Side-chain changes in a minibinder against a ParB/Sulfiredoxin domain

This site, on a ParB/Sulfiredoxin domain-containing protein from Gammaproteobacteria, posed a problem of mixed chemistry. Aliphatic and aromatic side chains lay among acidic and basic ones and exposed stretches of backbone, so a binder had to cover nonpolar surface without stranding polar groups away from water.

Target sequence: MSPQDLKPNEEVIPERVEWLQQKVLHEQIWRVPITVDRLSGSIMDGHHRHLVACRLGLAKVPCILLDYDEVEFISTHPSRALTPKCVIEHAQAGQRLPAKSTRHQFVRPLPNCNISLKLLIDNSYQLDYHALRI

Starting 85-residue minibinder: DMNEPTIATLRLRGRRYRVIVIPIVEVSVDSDGREAEVIRHRVIAGGLVFDVDVPVQARDRESWAELLFGQVATRLLEDLERRAQ

The two are predicted to dock like this:
């Protein structure tokens, strides 16, 4: 997906963005995909990675499209019991919750995808495929 | 269905690769004694054979394809760069 198709809903921690950007530039590998609500494009996990992708001008960012019934959503907001609906509404409105307002947990940890940063920047690979069924 | 063999064409830096992805279904037993199917993806492309990990959460064809073929393209790029040295 293009980074521009993703909709943030939470503020980022600037120091973590800087640290992550330097790590990605040093390693030249994108390790962890961003999890995204399939219907809305709202980010579940990966707000800092999303900003890094935008700042680096990536043509693509590795994503996993999910529905909220596939994840454990936890409101960590200090004064509100947030719901997925509230989070999606903020994303659609271009509004941001305070940093660390939400946590998304998956039944199994996401393995590293380890995709070349070069290929994400210049979009220098294209997939033309026909699924062959046996 | 991502549990079936896939044949695709990947274009990378002006080259065309026929990519064959073979899902291998294995049975594993967790610490509780429960059996679960695990799917490994074996890739044949550009004279290479290797396995790639795709998160089980990537159940839709688009997410699966982006993660899998991004990794395949990465491995092919590394091979191209190695051969050019």
């Amino acid at each position: 997906m293009s980074p521009q198709d993703l909709k943030p809903n939470e503020e980022v921690i600037p120091e973590r963005v800087e640290w992550l950007q330097q790590k990605v530039l040093h390693e030249q590998i994108w390790r962890v995909p961003i999890t995204v609500d399939r219907l809305s494009g709202s980010i579940m996990d990966g707000h800092h990675r999303h900003l890094v992708a935008c700042r680096l001008g990536l043509a693509k960012v590795p994503c996993i499209l999910l529905d909220y019934d596939e994840v454990e959503f936890i409101s960590t907001h200090p004064s509100r019991a947030l719901t997925p609906k509230c989070v999606i509404e903020h994303a659609q409105a271009g509004q941001r919750l305070p940093a660390k307002s939400t946590r998304h947990q998956f039944v199994r940890p996401l393995p590293n995808c380890n995709i070349s940063l070069k290929l994400l920047i210049d979009n220098s690979y294209q997939l033309d495929y026909h699924a062959l069924r046996i | 269905d991502m549990n079936e063999p896939t044949i695709a064409t990947l274009r990378l830096r002006g080259r065309r690769y026929r990519v064959i992805v073979i899902p291998i279904v294995e049975v594993s037993v967790d610490s509780d004694g429960r059996e679960a199917e695990v799917i490994r993806h074996r890739v044949i492309a550009g004279g290479l054979v290797f396995d790639v990990d795709v998160p089980v959460q990537a159940r839709d064809r688009e997410s699966w394809a982006e993660l899998l073929f991004g990794q395949v393209a990465t491995r092919l790029l590394e091979d191209l760069e190695r051969r050019a040295q």

All structures, and every judgment of whether a change raised, lowered or preserved binding, came from computation rather than measurement. Each round altered the best design so far, called the template.

Round 1 changed binder arginine 13 to glutamate. This loop arginine had formed a salt bridge with target Asp122 and a backbone hydrogen bond with target Ser124. With this change, the binder was predicted to bind much like the template, which was kept. Glu13 paired with target Lys118 instead. With both charges nearby on the target, one salt bridge may simply have replaced another.

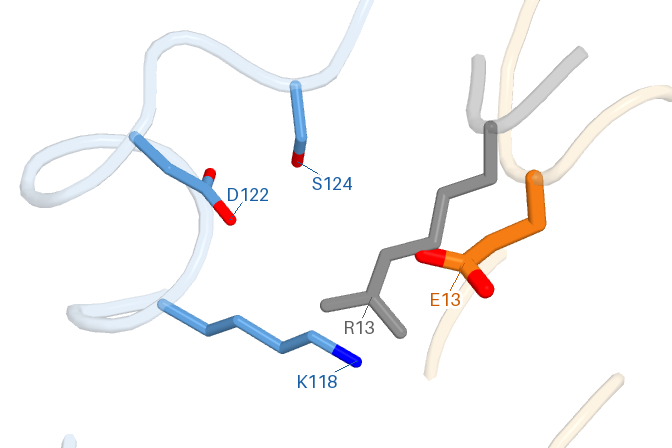
Arginine 13 to glutamate, with the old side chain gray, the new one orange, and target Lys118, Asp122 and Ser124 blue. Dashes in these pictures mark polar contacts in a single prediction; the text goes by what most predictions agree on, which may be fewer bonds.

Round 2 changed the same arginine 13 to asparagine, removing the charge that faced target Asp122. The modelling suggested essentially unchanged binding, and the template stayed. Asn13 kept the backbone bond to target Ser124 but had no salt bridge, which implied that the ion pair was worth little.

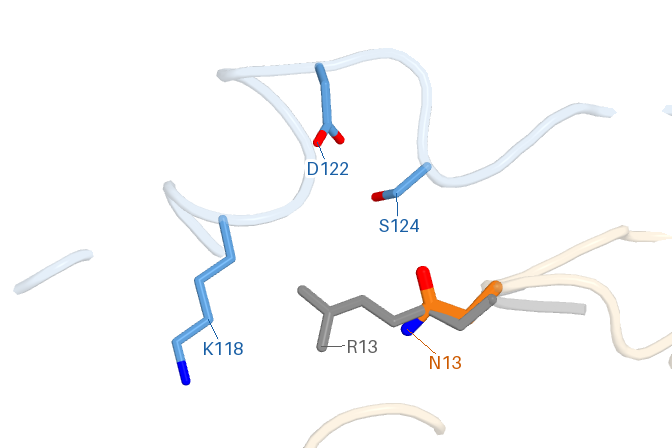
Arginine 13 to asparagine, with target Lys118, Asp122 and Ser124.

Round 3 changed binder arginine 13 to lysine, offering target Asp122 a different positive group. The predicted effect on binding was negligible, and the change was not adopted. Lys13 only grazed target Ser124, so neither of the arginine's original contacts seemed essential.

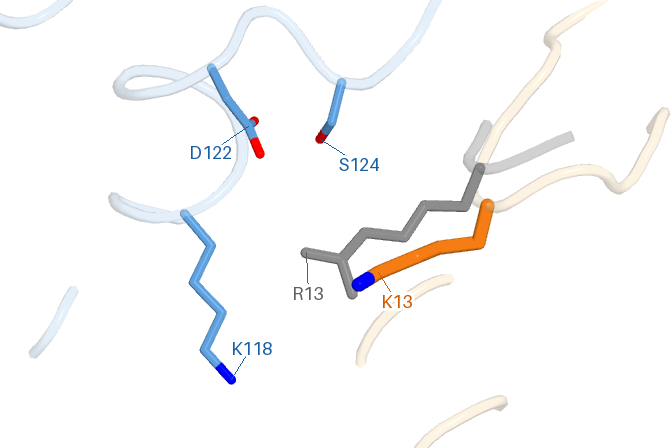
Arginine 13 to lysine, beside target Lys118, Asp122 and Ser124.

Round 4 changed binder arginine 59 to phenylalanine and threonine 74 to isoleucine. Arg59, in a loop, had no lasting contact with the target, while helical Thr74 lay against target Ser116 and hydrogen-bonded to its backbone. The pair greatly weakened predicted binding and was dropped. No reliable bound arrangement emerged. Isoleucine lacks the hydroxyl for that bond, a plausible cost, but the two changes could not be separated.

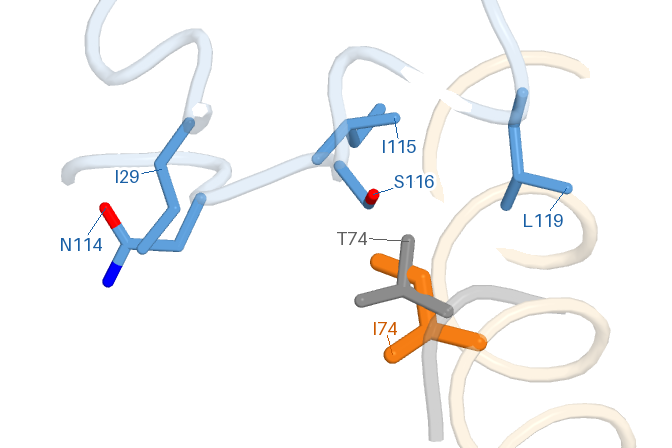
Threonine 74 to isoleucine, with target Ile29, Asn114, Ile115, Ser116 and Leu119.

Round 5 changed binder glutamine 57 to histidine and arginine 61 to glutamate. Loop residue Gln57 had touched target Ile64 and Leu110 and hydrogen-bonded to the backbone of Arg108; Arg61, in the helix, had rested on target Tyr129. In this mutant, computed binding was preserved, and the template stood. His57 kept the backbone bond and lay against target Phe106, Arg108 and Leu110, while Glu61 added a hydrogen bond to Tyr129. Either both changes mattered little or their effects cancelled.

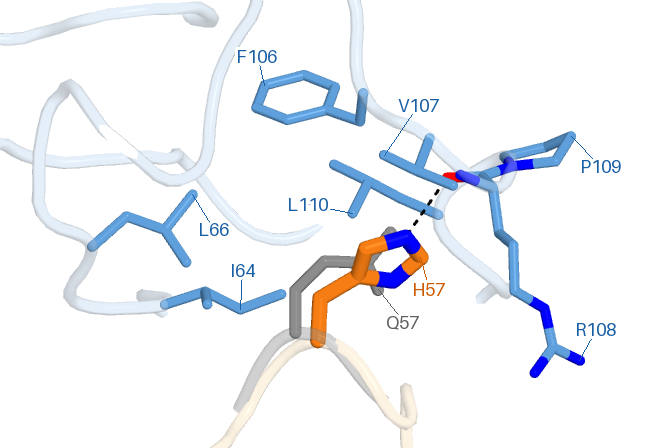
Glutamine 57 to histidine, with target Ile64, Leu66 and Phe106 through Leu110.

Round 6 changed binder leucine 67 to glutamine. From the helix, the leucine had nestled against target Pro62, Ile64 and Cys113. This binder was predicted to bind far more loosely and was discarded. Its placement on the target was too uncertain to yield contacts. The likely trouble was a polar amide, which is costly to take out of water, facing a nonpolar patch.

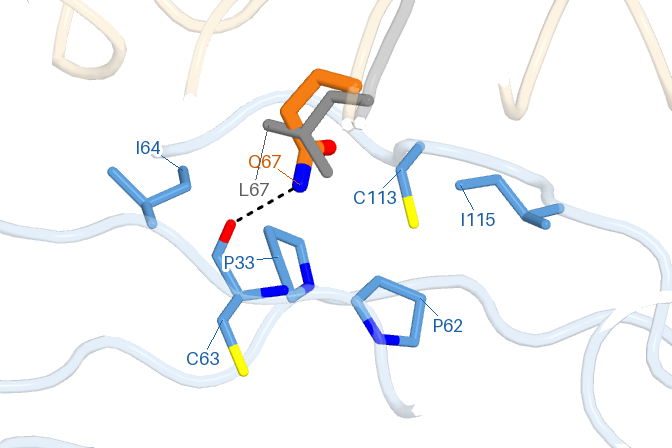
Leucine 67 to glutamine, with target Pro33, Pro62, Cys63, Ile64, Cys113 and Ile115.

Round 7 changed binder leucine 67 to phenylalanine, against the same patch of target Pro62, Ile64 and Cys113. The calculations suggested poorer binding, so leucine remained. The ring additionally reached target Pro33 and Cys63, but binder Asp60 lost its salt bridge to target Arg38, and binder Ser63 lost its hydrogen bond to the backbone of target Leu65. Binder Arg59 paired with target Glu70 but also came near the like charge of Arg38. The bulkier side chain probably displaced its neighbors.

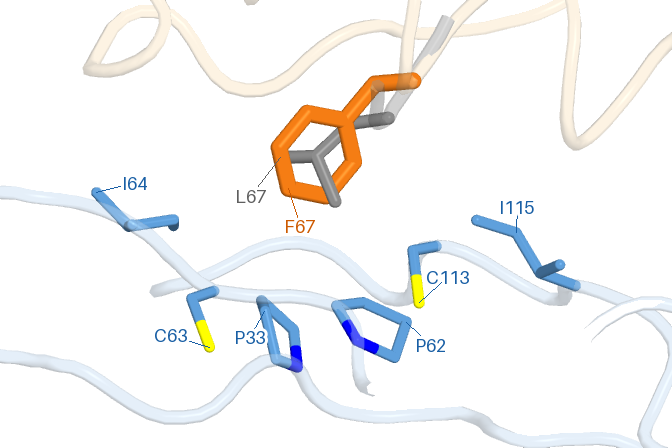
Leucine 67 to phenylalanine, with target Pro33, Pro62, Cys63, Ile64, Cys113 and Ile115.

Round 8 changed binder glutamine 57 to tryptophan, replacing the residue that touched target Ile64 and Leu110 and bonded to the Arg108 backbone. The predicted effect was favorable, and this design became the template. Trp57 gave up the hydrogen bond but spread across target Ile64, Leu66, Arg108 and Leu110. Binder Arg59 now formed salt bridges with target Asp69 and Glu70, although binder Ile7 and Ala8 lost contact. The broad indole probably covered this largely nonpolar surface better than glutamine or histidine could.

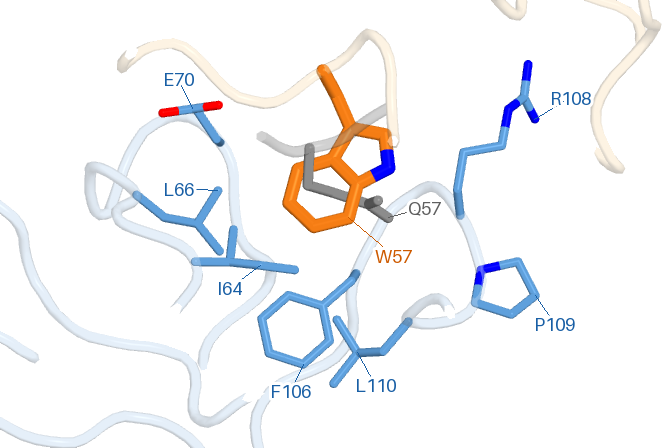
Glutamine 57 to tryptophan, with target Ile64, Leu66, Glu70, Phe106, Arg108, Pro109 and Leu110.

Round 9 changed binder arginine 13 to leucine and serine 63 to glutamate. Arg13 had engaged target Asp122 and Ser124, and helical Ser63 had sat against target Leu65, bonded to its backbone. Together the changes weakened predicted binding, and neither was kept. Leu13 retained only the backbone bond to Ser124. Glu63 maintained the serine's contacts, but binder Arg59 lost its salt bridges. Earlier tolerance at position 13 cast suspicion on the larger, charged glutamate, though only polar replacements had been tested there alone.

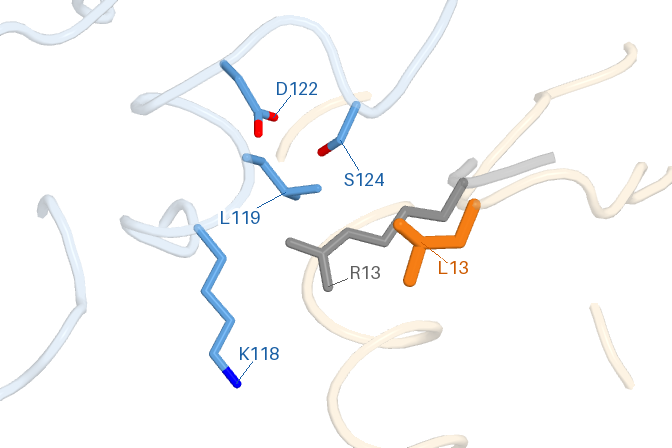
Arginine 13 to leucine, with target Lys118, Leu119, Asp122 and Ser124.

Round 10 changed binder serine 31 to aspartate and alanine 65 to valine. Ser31, in a loop, had no persistent target contact, and helical Ala65 only brushed target Leu127. The mutant showed enhanced binding in the predictions and became the template. Asp31 also stayed clear of the target, whereas Val65 pressed against target Tyr129, and binder Trp57 reached target Phe106. Valine's extra methyl groups may have filled a gap, but neither change was tested separately.

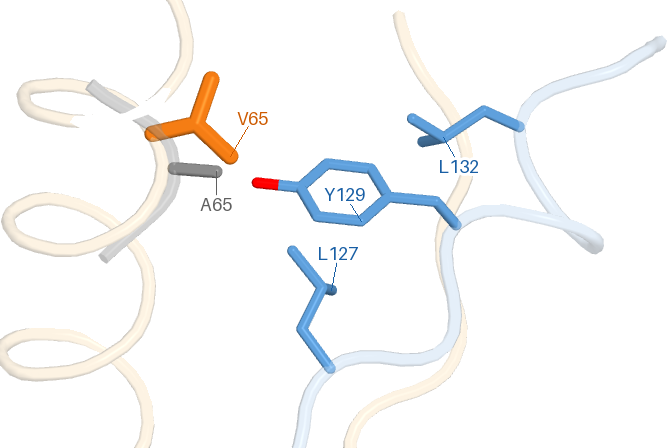
Alanine 65 to valine, with target Leu127, Tyr129 and Leu132.

Round 11 changed binder alanine 36 to valine, at a position in the third strand with no regular target contact. This binder was predicted to bind more tightly and took over as the template. Val36 made only glancing contact with target Arg108, and the small shifts elsewhere did not explain the gain. Valine favors strands and might have steadied the binder's own sheet.

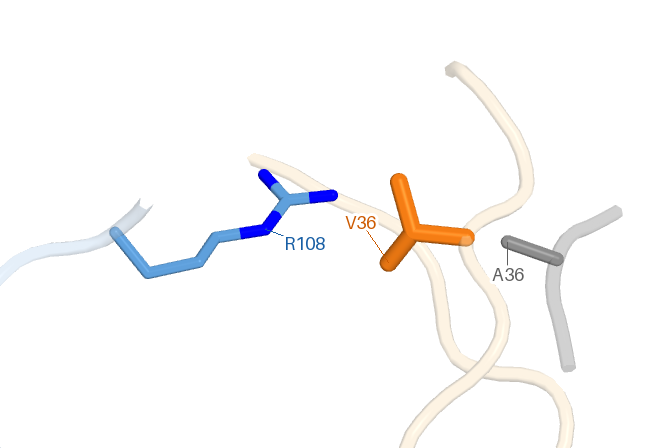
Alanine 36 to valine, with target Arg108.

Round 12 changed binder leucine 10 to valine and arginine 61 to isoleucine. Leu10, in the first strand, had leaned on target Tyr125, and Arg61 now lay against target Ile134. The modelling suggested much poorer binding, and the template was retained. Val10 scarcely reached target Gln126 and Leu127, and Ile61 had no stable target contact. Both shorter side chains seemed to fall short of their former partners, and either could have caused the loss.

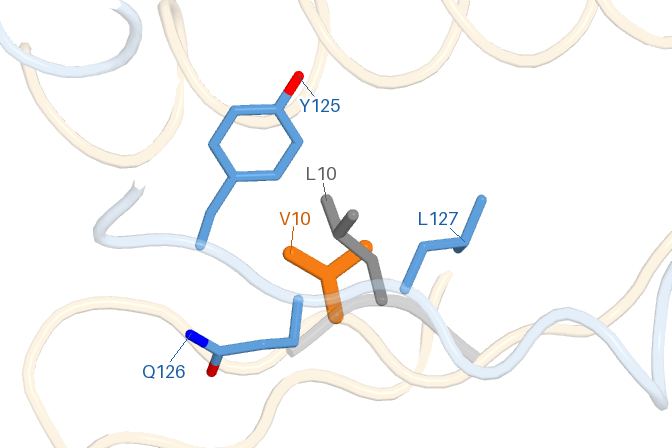
Leucine 10 to valine, with target Tyr125, Gln126 and Leu127.

Round 13 changed binder arginine 59 to leucine and leucine 77 to tryptophan. By then Arg59 formed salt bridges with target Asp67 and Asp69 and also contacted Glu70, while helical Leu77 touched target Leu119. The predicted effect was strongly unfavorable, and both changes were dropped. Leu59 lost hold of the target, and Trp77 lay against target Lys118 and Leu119. Removing a positive charge from an acidic cluster was a likely cost, though the tryptophan's bulk could also have contributed.

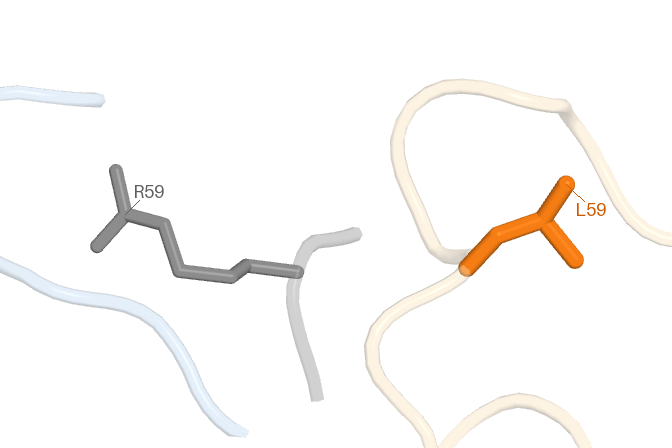
Arginine 59 to leucine, with the old binder laid onto the new pose and no target residue near enough to draw.

Round 14 changed binder leucine 67 to methionine. In this template the leucine touched target Pro33, Pro62 and Ile64. The change weakened predicted binding and was not kept. Met67 reached target Cys113 but left Pro62, and binder Asp53, Trp57 and Ser63 each lost some packing. Taken with the glutamine and phenylalanine results, this suggested that the patch preferred leucine's compact, branched shape as well as its nonpolar character.

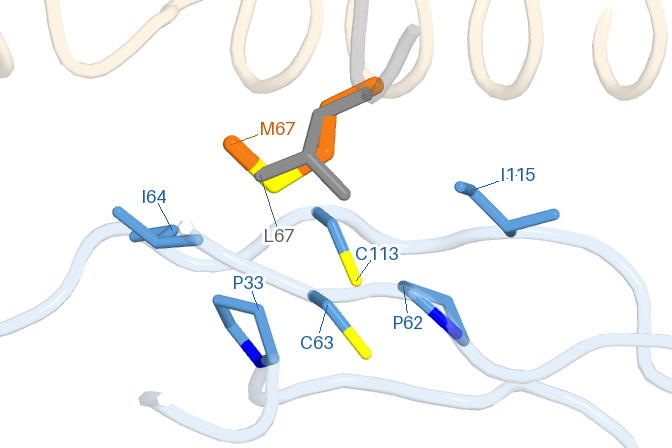
Leucine 67 to methionine, with target Pro33, Pro62, Cys63, Ile64, Cys113 and Ile115.

Round 15 changed binder glutamine 71 to leucine, at a helix position that had rested on target Cys113. In this mutant, computed binding was diminished, so glutamine stayed. Leu71 merely skimmed target Cys113, Asn114 and Ile115, and binder Asp53 lost contact with target Pro111. Glutamine's longer, polar side chain may have been better suited to lying along this loop.

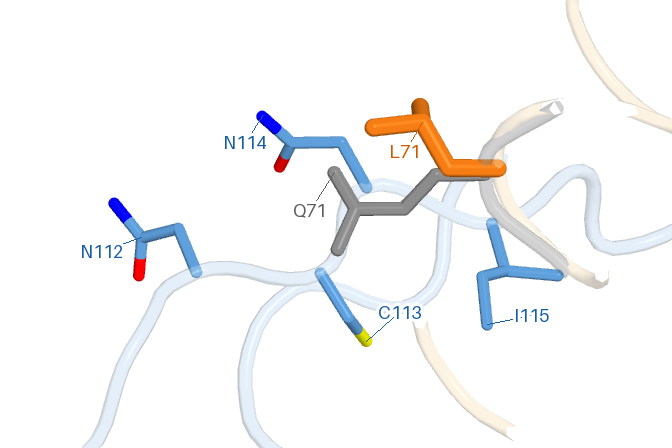
Glutamine 71 to leucine, with target Asn112, Cys113, Asn114 and Ile115.

Round 16 changed binder threonine 6 to valine and tryptophan 57 to glutamine. Thr6, in the first strand, had no consistent target contact, while Trp57 covered target Leu66, Phe106, Val107, Arg108 and Leu110. This binder was predicted to bind far more loosely and was set aside. Val6 touched target Tyr129 and Gln57 recovered its original contacts, but binder Arg59 lost its bonds to the acidic cluster. This mirrored round 8 and pointed to the missing tryptophan, without clearing the valine.

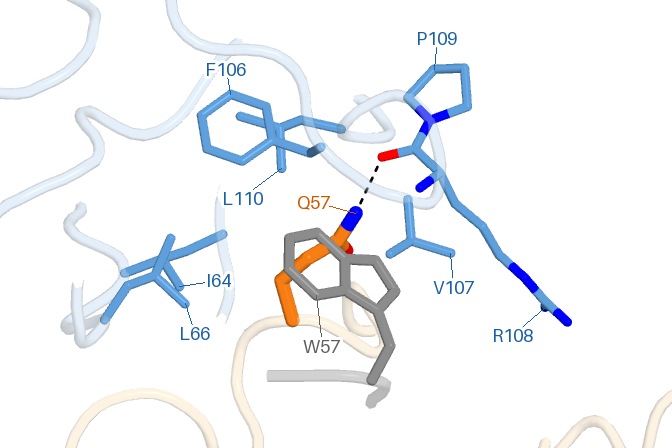
Tryptophan 57 to glutamine, with target Ile64, Leu66 and Phe106 through Leu110.

The best design was the template from round 11, carrying serine 31 to aspartate, alanine 36 to valine, glutamine 57 to tryptophan and alanine 65 to valine. It was predicted to bind far better than the starting design, with a confidently modelled interface.

Final sequence: DMNEPTIATLRLRGRRYRVIVIPIVEVSVDDDGREVEVIRHRVIAGGLVFDVDVPVWARDRESWVELLFGQVATRLLEDLERRAQ

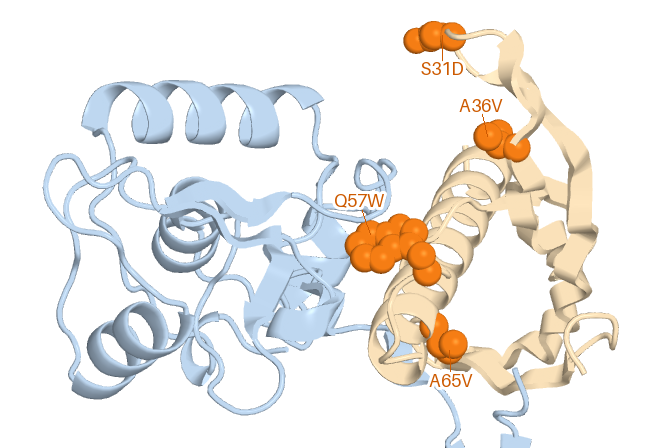
The whole final complex, with the target pale blue, the binder pale orange and side chains that differ from the start as orange spheres.

For this target, the predictions favored a large aromatic at binder position 57, covering target Leu66 and Phe106 through Leu110, and leucine at 67, against target Pro33, Pro62 and Ile64. They also favored glutamine over leucine at 71, and valine at 36 for reasons that remained unclear. Beneath these choices, binder Thr9, Arg11 and Arg13 paired backbone to backbone with target Asp128, Gln126 and Ser124, and the side chain at 13 could be any of several polar residues.

Evidence from paired changes was less certain. It supported arginine at binder position 59 facing target Asp67, Asp69 and Glu70, small hydroxyl residues at 63 and 74 bonding to the target backbone, and leucines at 10 and 77 against target Tyr125 and Leu119. Valine at 65, which finally rested on target Leu132, was favored together with aspartate at 31. The predictions argued against polar, bulkier or more flexible replacements at 67, and against exchanging a well-placed polar side chain for a nonpolar one merely to add hydrophobic surface.